# Minibinder design against a Nocardioidaceae polyketide cyclase

Target, a polyketide cyclase from Nocardioidaceae (possibly one domain of it): MRTFTVLPGRPHTWPGMPPAARTVTEFLSRVRVTGDAAAAEQLMGTSVPAHQHLAERDETVVRTPREYAAHVRDMLEDHGPFRFEVDELLVEQDHVFVRWLQHGRLTTGGPDAPGRPLREAGSAVYHVAHGRIQEYWIQLDRLGDQLQR

Starting binder: MPSILLLLVQAYKLKQELERLYMNGKISEEEFKKLYNEIQYLMNPRGFSRFSDEELKEIFKLLREILKKYKKG

All structures and outcomes here came from computational prediction, and none was measured in the lab.

## 1. I4L and K33L

In the binder's first helix, I4 touched target E92; in its second, K33 touched target L147 and hydrogen-bonded to its backbone. The mutant ranked higher than the starting binder and became the template, the running best on which further changes were made. L4 kept a backbone hydrogen bond to E92 and also reached target L90 and F97, while L33 shifted to target Q148. Wider coverage of nonpolar surface by L4 may have helped.

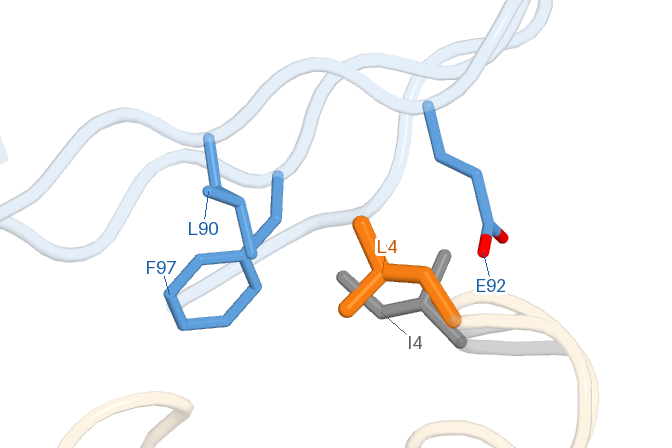
I4L beside target L90, E92 and F97, with the old side chain gray, the new one orange and target residues blue. Here and below, any dashes link polar atoms that lie close in one sampled model; the description keeps to bonds found in a majority of the models.

## 2. Q16A and Q40R

Q16, in helix 1, hydrogen-bonded to target H53 and the backbone of L54 and R57, while Q40, in helix 2, bonded to target D141. The calculation favored this mutant, and both changes were kept. A16 touched only target L54, and R40 merely grazed Q148. Binder R20 gained a bond to the L54 backbone and Y36 settled against target D141, so the changes may have made room for neighbors.

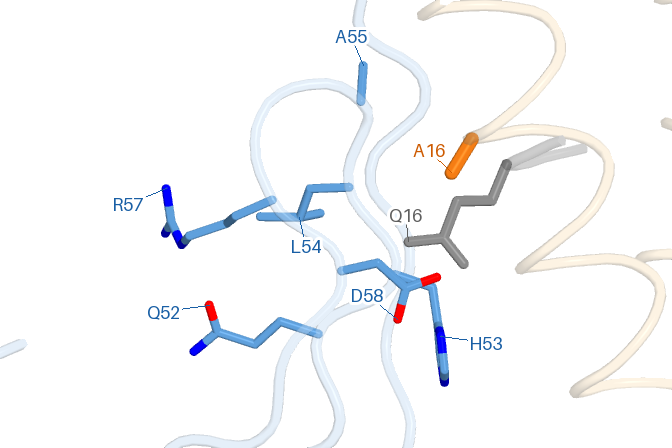
Q16A with target H53, L54, R57 and D58.

## 3. R20Q, N44S and G47N

Binder R20 hydrogen-bonded to the backbone of target L54 and A55, loop residue N44 bonded to target E88, and G47 had no lasting contact. Superior by the score, the mutant became the template. Q20 only brushed target A55 and D58, and N47 stayed clear of the interface. S44 bonded to both target E88 and R99, a plausible gain for a hydroxyl that can donate and accept, though its effect was not isolated.

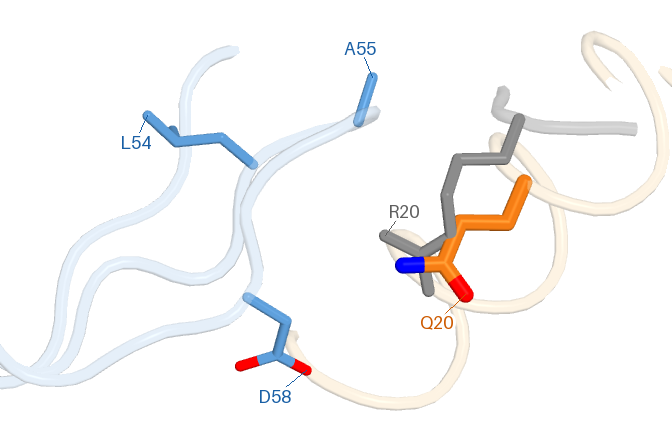
R20Q with target L54, A55 and D58.

## 4. L5I and K15H

In helix 1, L5 lay across target L90, E92, H95, V96, F97 and V125, and K15 hydrogen-bonded to target Q139 and the L140 backbone. The pair was expected to enhance affinity and was carried forward. I5 met target H95, V125 and W137, and binder L8 regained V125. H15 kept the Q139 bond and rested against target D141. The branched isoleucine may have seated the helix better on the target's strands.

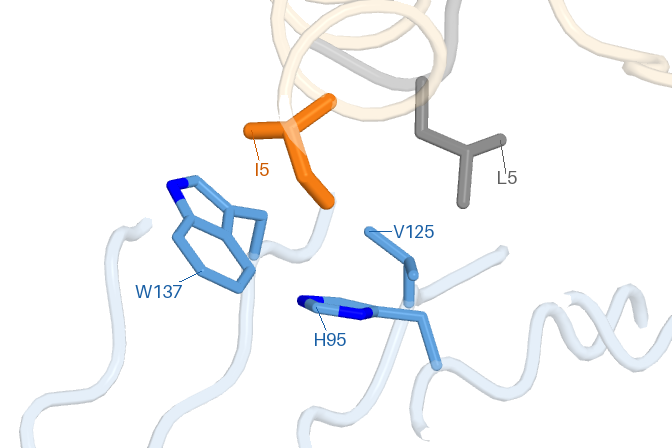
L5I with target H95, V125 and W137, the old binder laid onto the new pose.

## 5. E19F and L33V

Binder E19 touched target L143 and hydrogen-bonded to the backbone of R142 and L143, despite the like charge of nearby D141. Binder L33 touched target Q148. This mutant ranked far lower and was dropped. F19 contacted target A55, D141, L143 and G144, and V33 moved to L147. A phenyl ring cannot replace a carboxylate's bonds to backbone NH groups, which probably mattered, although L33V may have contributed.

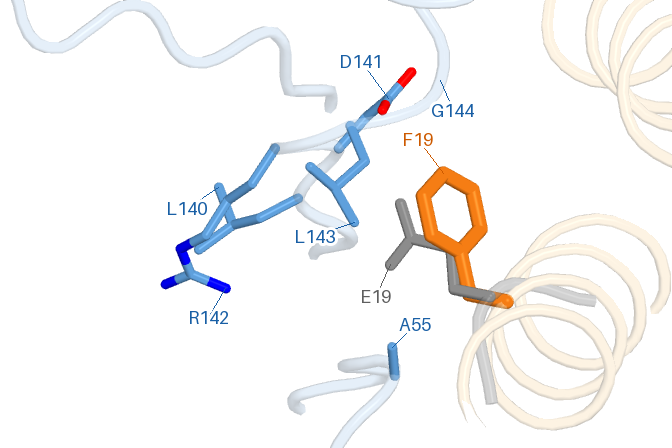
E19F with target A55, D141, R142, L143 and G144.

## 6. L8F and F32Y

L8, in helix 1, sat against target F97 and V125; F32, in helix 2, covered target L143, G144 and L147. The calculation strongly disfavored the mutant, so the template stood. Both new residues kept those partners, and Y32 added a bond to the G144 backbone. However, binder H15 lost its bond to target Q139, and E19 its bond to the R142 backbone. Extra bulk may have displaced helix 1.

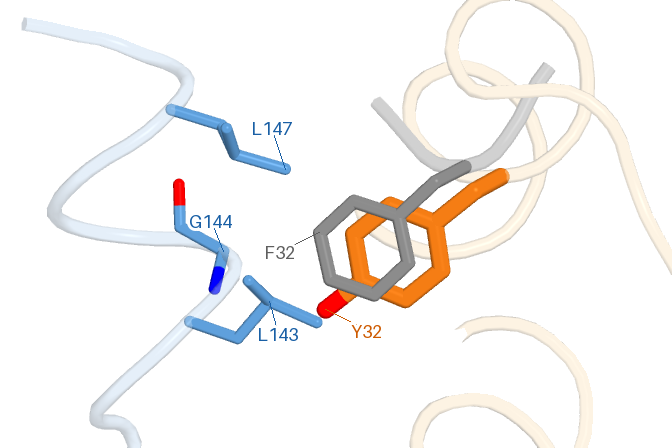
F32Y with target L143, G144 and L147.

## 7. E29M and P45L

E29, in helix 2, touched target L147, and P45, in helix 3, lay against target L90 and F97. The mutant was inferior by the score and was not kept. M29 and L45 had the same partners as before, so their contacts did not explain the decline. Binder K13 lost a salt bridge to target D58, and proline's rigidity may also have been missed.

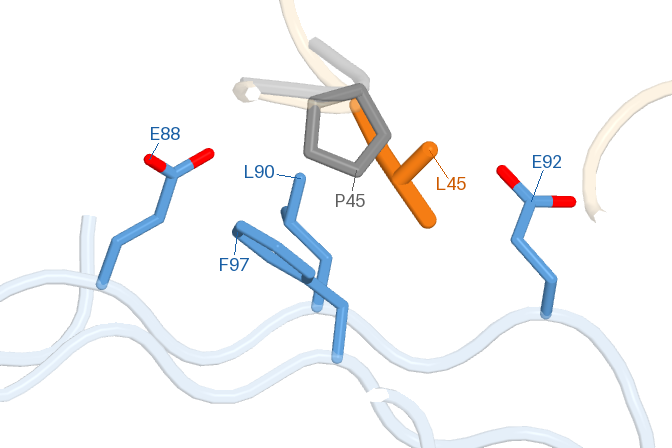
P45L with target E88, L90, E92 and F97.

## 8. Y12M and M43N

Binder Y12 touched target H53, W137, I138 and Q139 and hydrogen-bonded to S123 and the A124 backbone. Loop residue M43 touched target Q139. This mutant was expected to be a stronger binder and took over as the template. M12 spread over target F97, S123, A124, V125, W137 and Q139. N43 touched F97 and bonded to S123 and, through its backbone, to target R99. The changes may have cooperated, with flexible methionine fitting the sheet while asparagine took over the bond to S123.

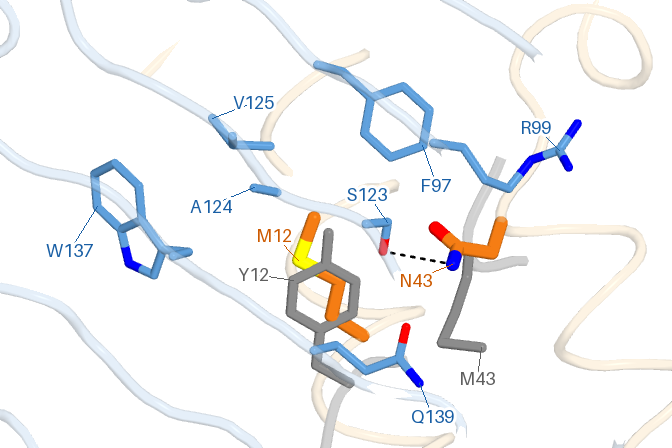
Y12M and M43N with target F97, R99, S123, V125, W137 and Q139.

## 9. K13V and E19D

Binder K13 touched target H53, while E19 now hydrogen-bonded to the backbone of target R142, L143 and G144. The ranking was essentially unchanged, and the template stayed. V13 still met H53. The shorter D19 touched target A55 and L143 without the backbone bonds, and binder H15 lost its bond to target Q139. Those bonds were apparently dispensable here, perhaps offset by a new one from binder N43 to Q139.

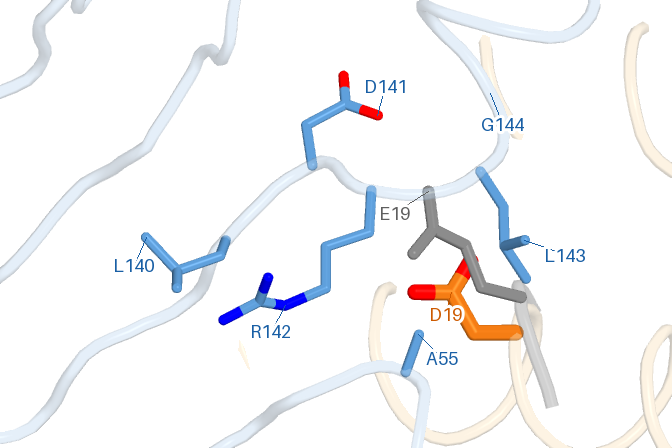
E19D with target A55, R142, L143 and G144.

## 10. V9Y and R46K

V9, in helix 1, touched target V125 and W137. R46, in helix 3, formed a salt bridge with target E88, close to target M1 and the like-charged R99. The calculation had no clear preference, and neither change was kept. Y9 traded V125 for a hydrogen bond to target H53. K46 reproduced the arginine's contacts, suggesting that either positive side chain could serve E88.

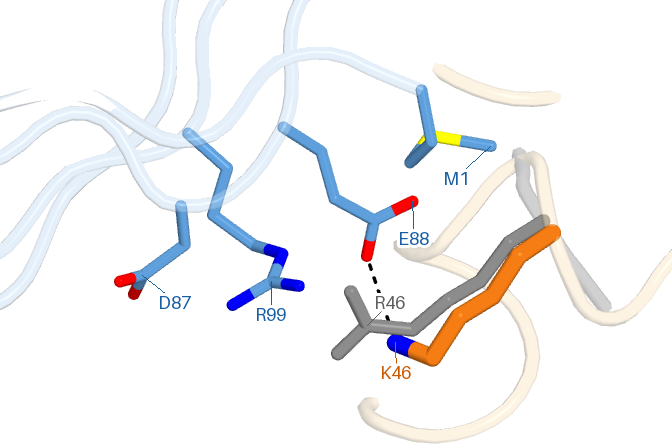
R46K with target M1, D87, E88 and R99.

## 11. M23L and R46K

M23, in helix 1, lay against target A55 and L143, and binder R46 was paired with target E88. The mutant scored level with the template and did not replace it. L23 and K46 both kept their predecessors' contacts, as might be expected when one nonpolar residue replaces another and a charge is conserved.

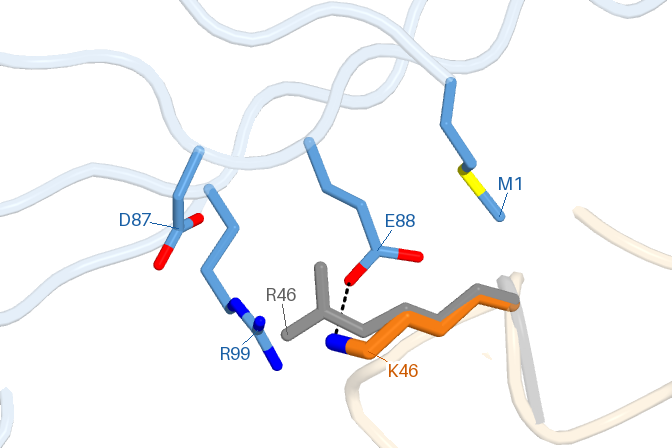
R46K beside target E88, with M1, D87 and R99 also drawn.

## 12. N43Q and P45K

Binder N43 bonded to target R99 and S123 and touched F97, while P45 rested against target E88, L90 and F97. The changes were expected to reduce affinity sharply and were discarded. Q43 lost both bonds and only skimmed the surface. K45 kept L90 and made a backbone bond to E88 but left F97. The longer amide probably fitted poorly, and lysine may have been ill suited to a partly nonpolar patch.

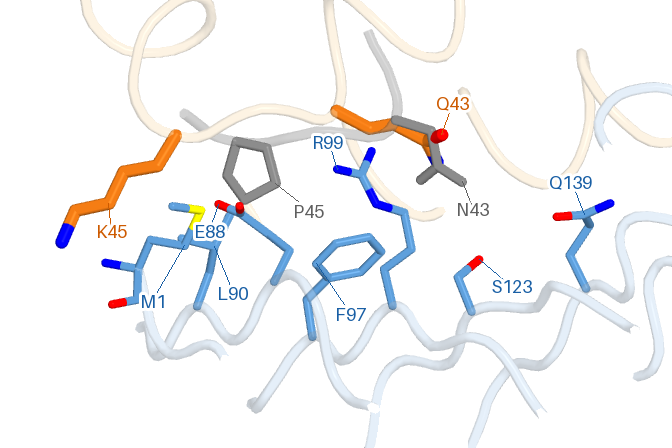
N43Q and P45K with target E88, L90, F97, R99 and S123.

## 13. E19D, M23L and D53E

Binder E19 bonded to the backbone of target R142 through G144, M23 touched target A55 and L143, and binder D53, in helix 4, made no persistent contact. No real change in affinity was predicted, and the template was retained. D19 again gave up the backbone bonds, L23 kept both partners, and binder E53 remained off the interface. This reinforced the inference that aspartate was tolerated at position 19.

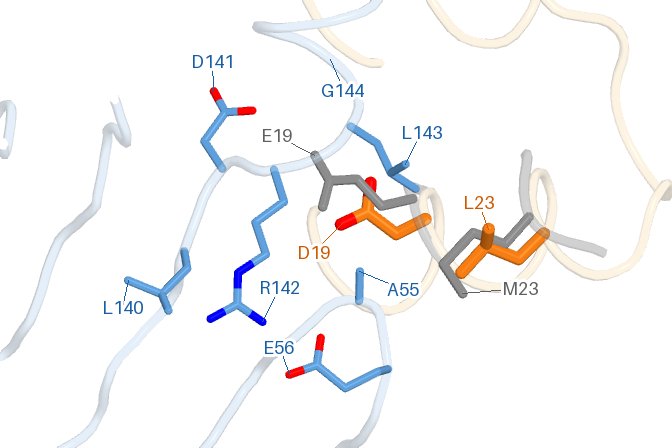
E19D and M23L with target A55, E56, R142, L143 and G144.

## 14. K13Y and H15A

Binder K13 touched target H53, and H15 bonded to target Q139 and touched D141. The mutant ranked lower and was set aside. Y13 added target W137, A15 kept only a contact with Q139, and binder M12 lost target F97 and V125. Because H15's bond had vanished without penalty in mutants 9 and 13, disturbed packing seemed a likelier cause than that bond alone.

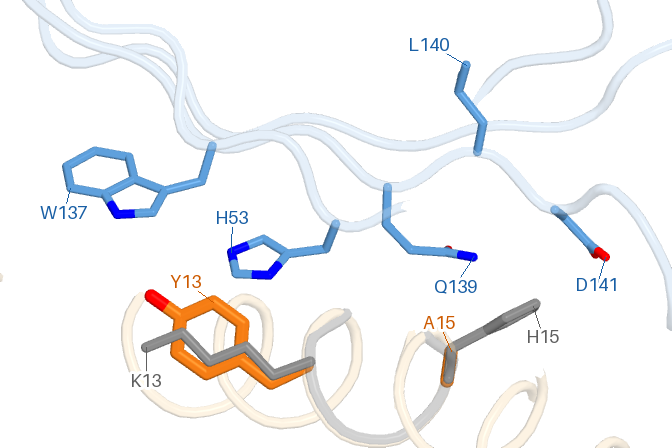
H15A and K13Y with target H53, W137, Q139 and D141.

## 15. L8F and E19D

Binder L8 touched target F97, and E19 bonded to the backbone of target R142 through G144. Expected to be a much weaker binder, the mutant was dropped. F8 reached target L90 as well as F97, D19 lost the backbone bonds, and binder A16 and Q20 came away from target L54. E19D had appeared in two neutral mutants, whereas L8F was also in mutant 6, so the ring's bulk was the likelier culprit.

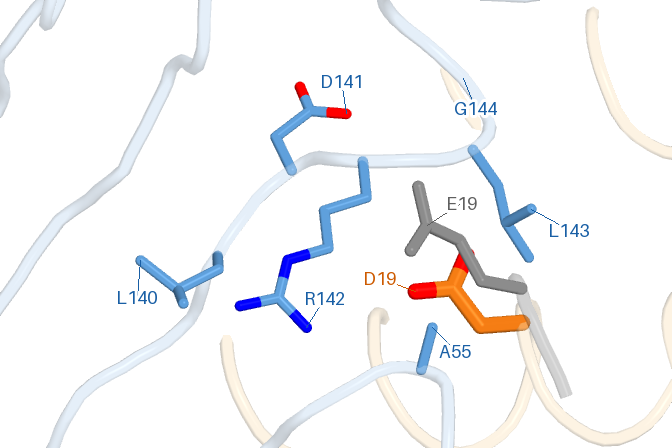
E19D with target A55, D141, R142, L143 and G144.

## 16. P2E, L4F and A16Q

Near the binder's N terminus, P2 touched target E92, Q93 and H95, and L4 touched L90 and E92. Binder A16 met target H53 and L54. The calculation disfavored the mutant, leaving the template in place. E2 lost steady contact, perhaps repelled by E92, and F4 no longer lay against E92, though its backbone bond survived. Q16 added target D58 and a bond to the L54 backbone. The loss could not be assigned to one change.

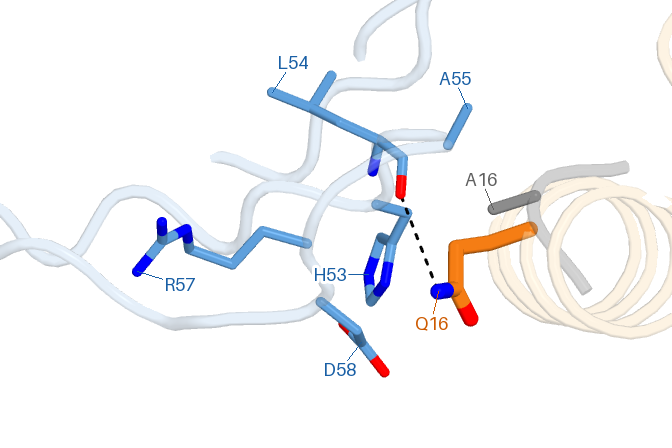
A16Q with target H53, L54, R57 and D58.

## 17. I5F, M12Y and E19T

Binder I5 touched target E92, H95, F97 and V125, M12 spanned the sheet from target F97 to Q139, and E19 bonded to the backbone of target R142 through G144. Far inferior by the score, the mutant was not kept. F5 retained its neighbors but lost a backbone bond to E92. Y12 recovered its earlier bonds to target S123 and A124 while leaving F97 and V125, and T19 lacked the glutamate's bonds. Crowding by two rings or loss of the acid could each have contributed.

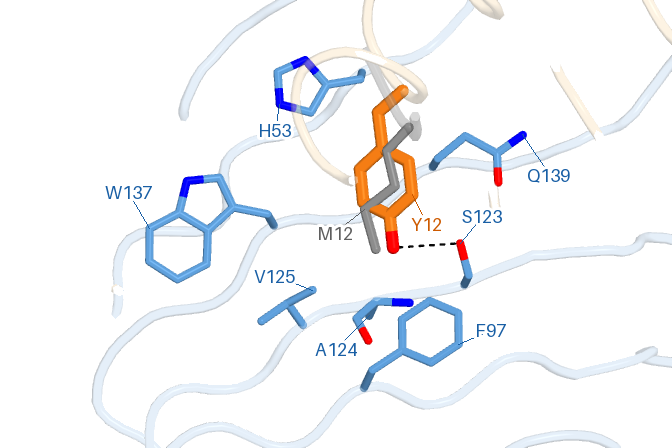
M12Y with target H53, F97, S123, A124, V125, W137 and Q139.

## 18. P2T and E19R

Binder P2 rested against target E92, Q93 and H95, and E19 bonded to the backbone of target R142 through G144. The mutant ranked far lower, and the template stood. T2 made no stable contact. R19 formed a salt bridge with target D141 and bonded to Q139 and the backbone of H53 and L140, but left R142 through G144. Negative charge may suit the start of the target helix at G144 better, though losing P2 could also have been costly.

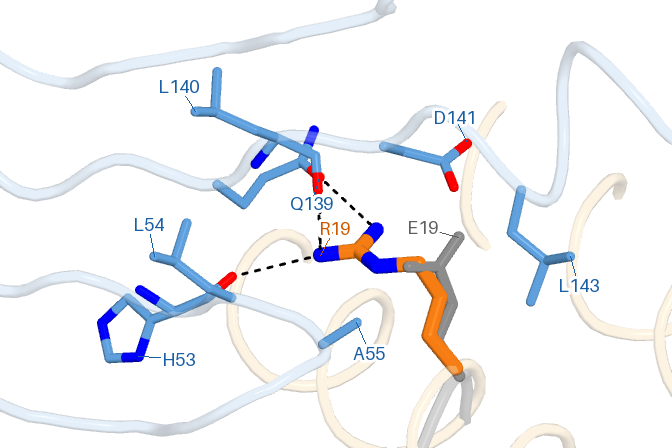
E19R with target H53, A55, Q139, L140, D141 and L143.

## The final design

Mutant 8 was the overall best. It ranked far higher than the starting binder, and its interface was predicted with confidence. It carried I4L, L5I, Y12M, K15H, Q16A, R20Q, K33L, Q40R, M43N, N44S and G47N.

Final binder: MPSLILLLVQAMKLHAELEQLYMNGKISEEEFLKLYNEIRYLNSPRNFSRFSDEELKEIFKLLREILKKYKKG

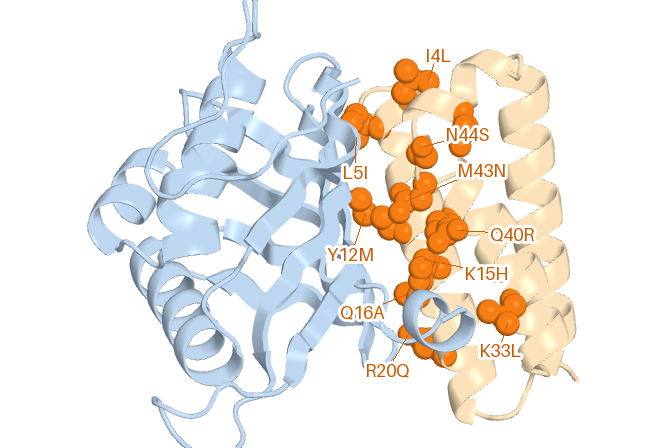
The final complex, with the target pale blue, the binder pale orange and side chains that differ from the start as orange spheres.

## What the predictions favored

Changes always came in groups, so preferences at single positions were inferences. Over target L90, F97, V125 and W137, the predictions favored aliphatic or flexible nonpolar side chains: binder L4, I5, L8 and M12. At the edge of that sheet they favored short polar residues, with binder N43 bonding to target S123 and R99, and S44 to E88. Arginine and lysine served equally at binder position 46, opposite E88.

Beside target H53 and L54, the favored designs had a small A16. At position 19, glutamate or aspartate was accepted next to the start of the target helix at G144. Binder F32, L33, Y36 and N37 covered that helix in the final model, with Y36 bonding to target D141 and N37 to Q148.

The predictions argued against phenylalanine at binder positions 4, 5 and especially 8, against replacing P2 or P45, against lengthening N43, and against nonacidic residues at 19. Extra hydrogen bonds or a new salt bridge were not enough on their own to make a design rank higher.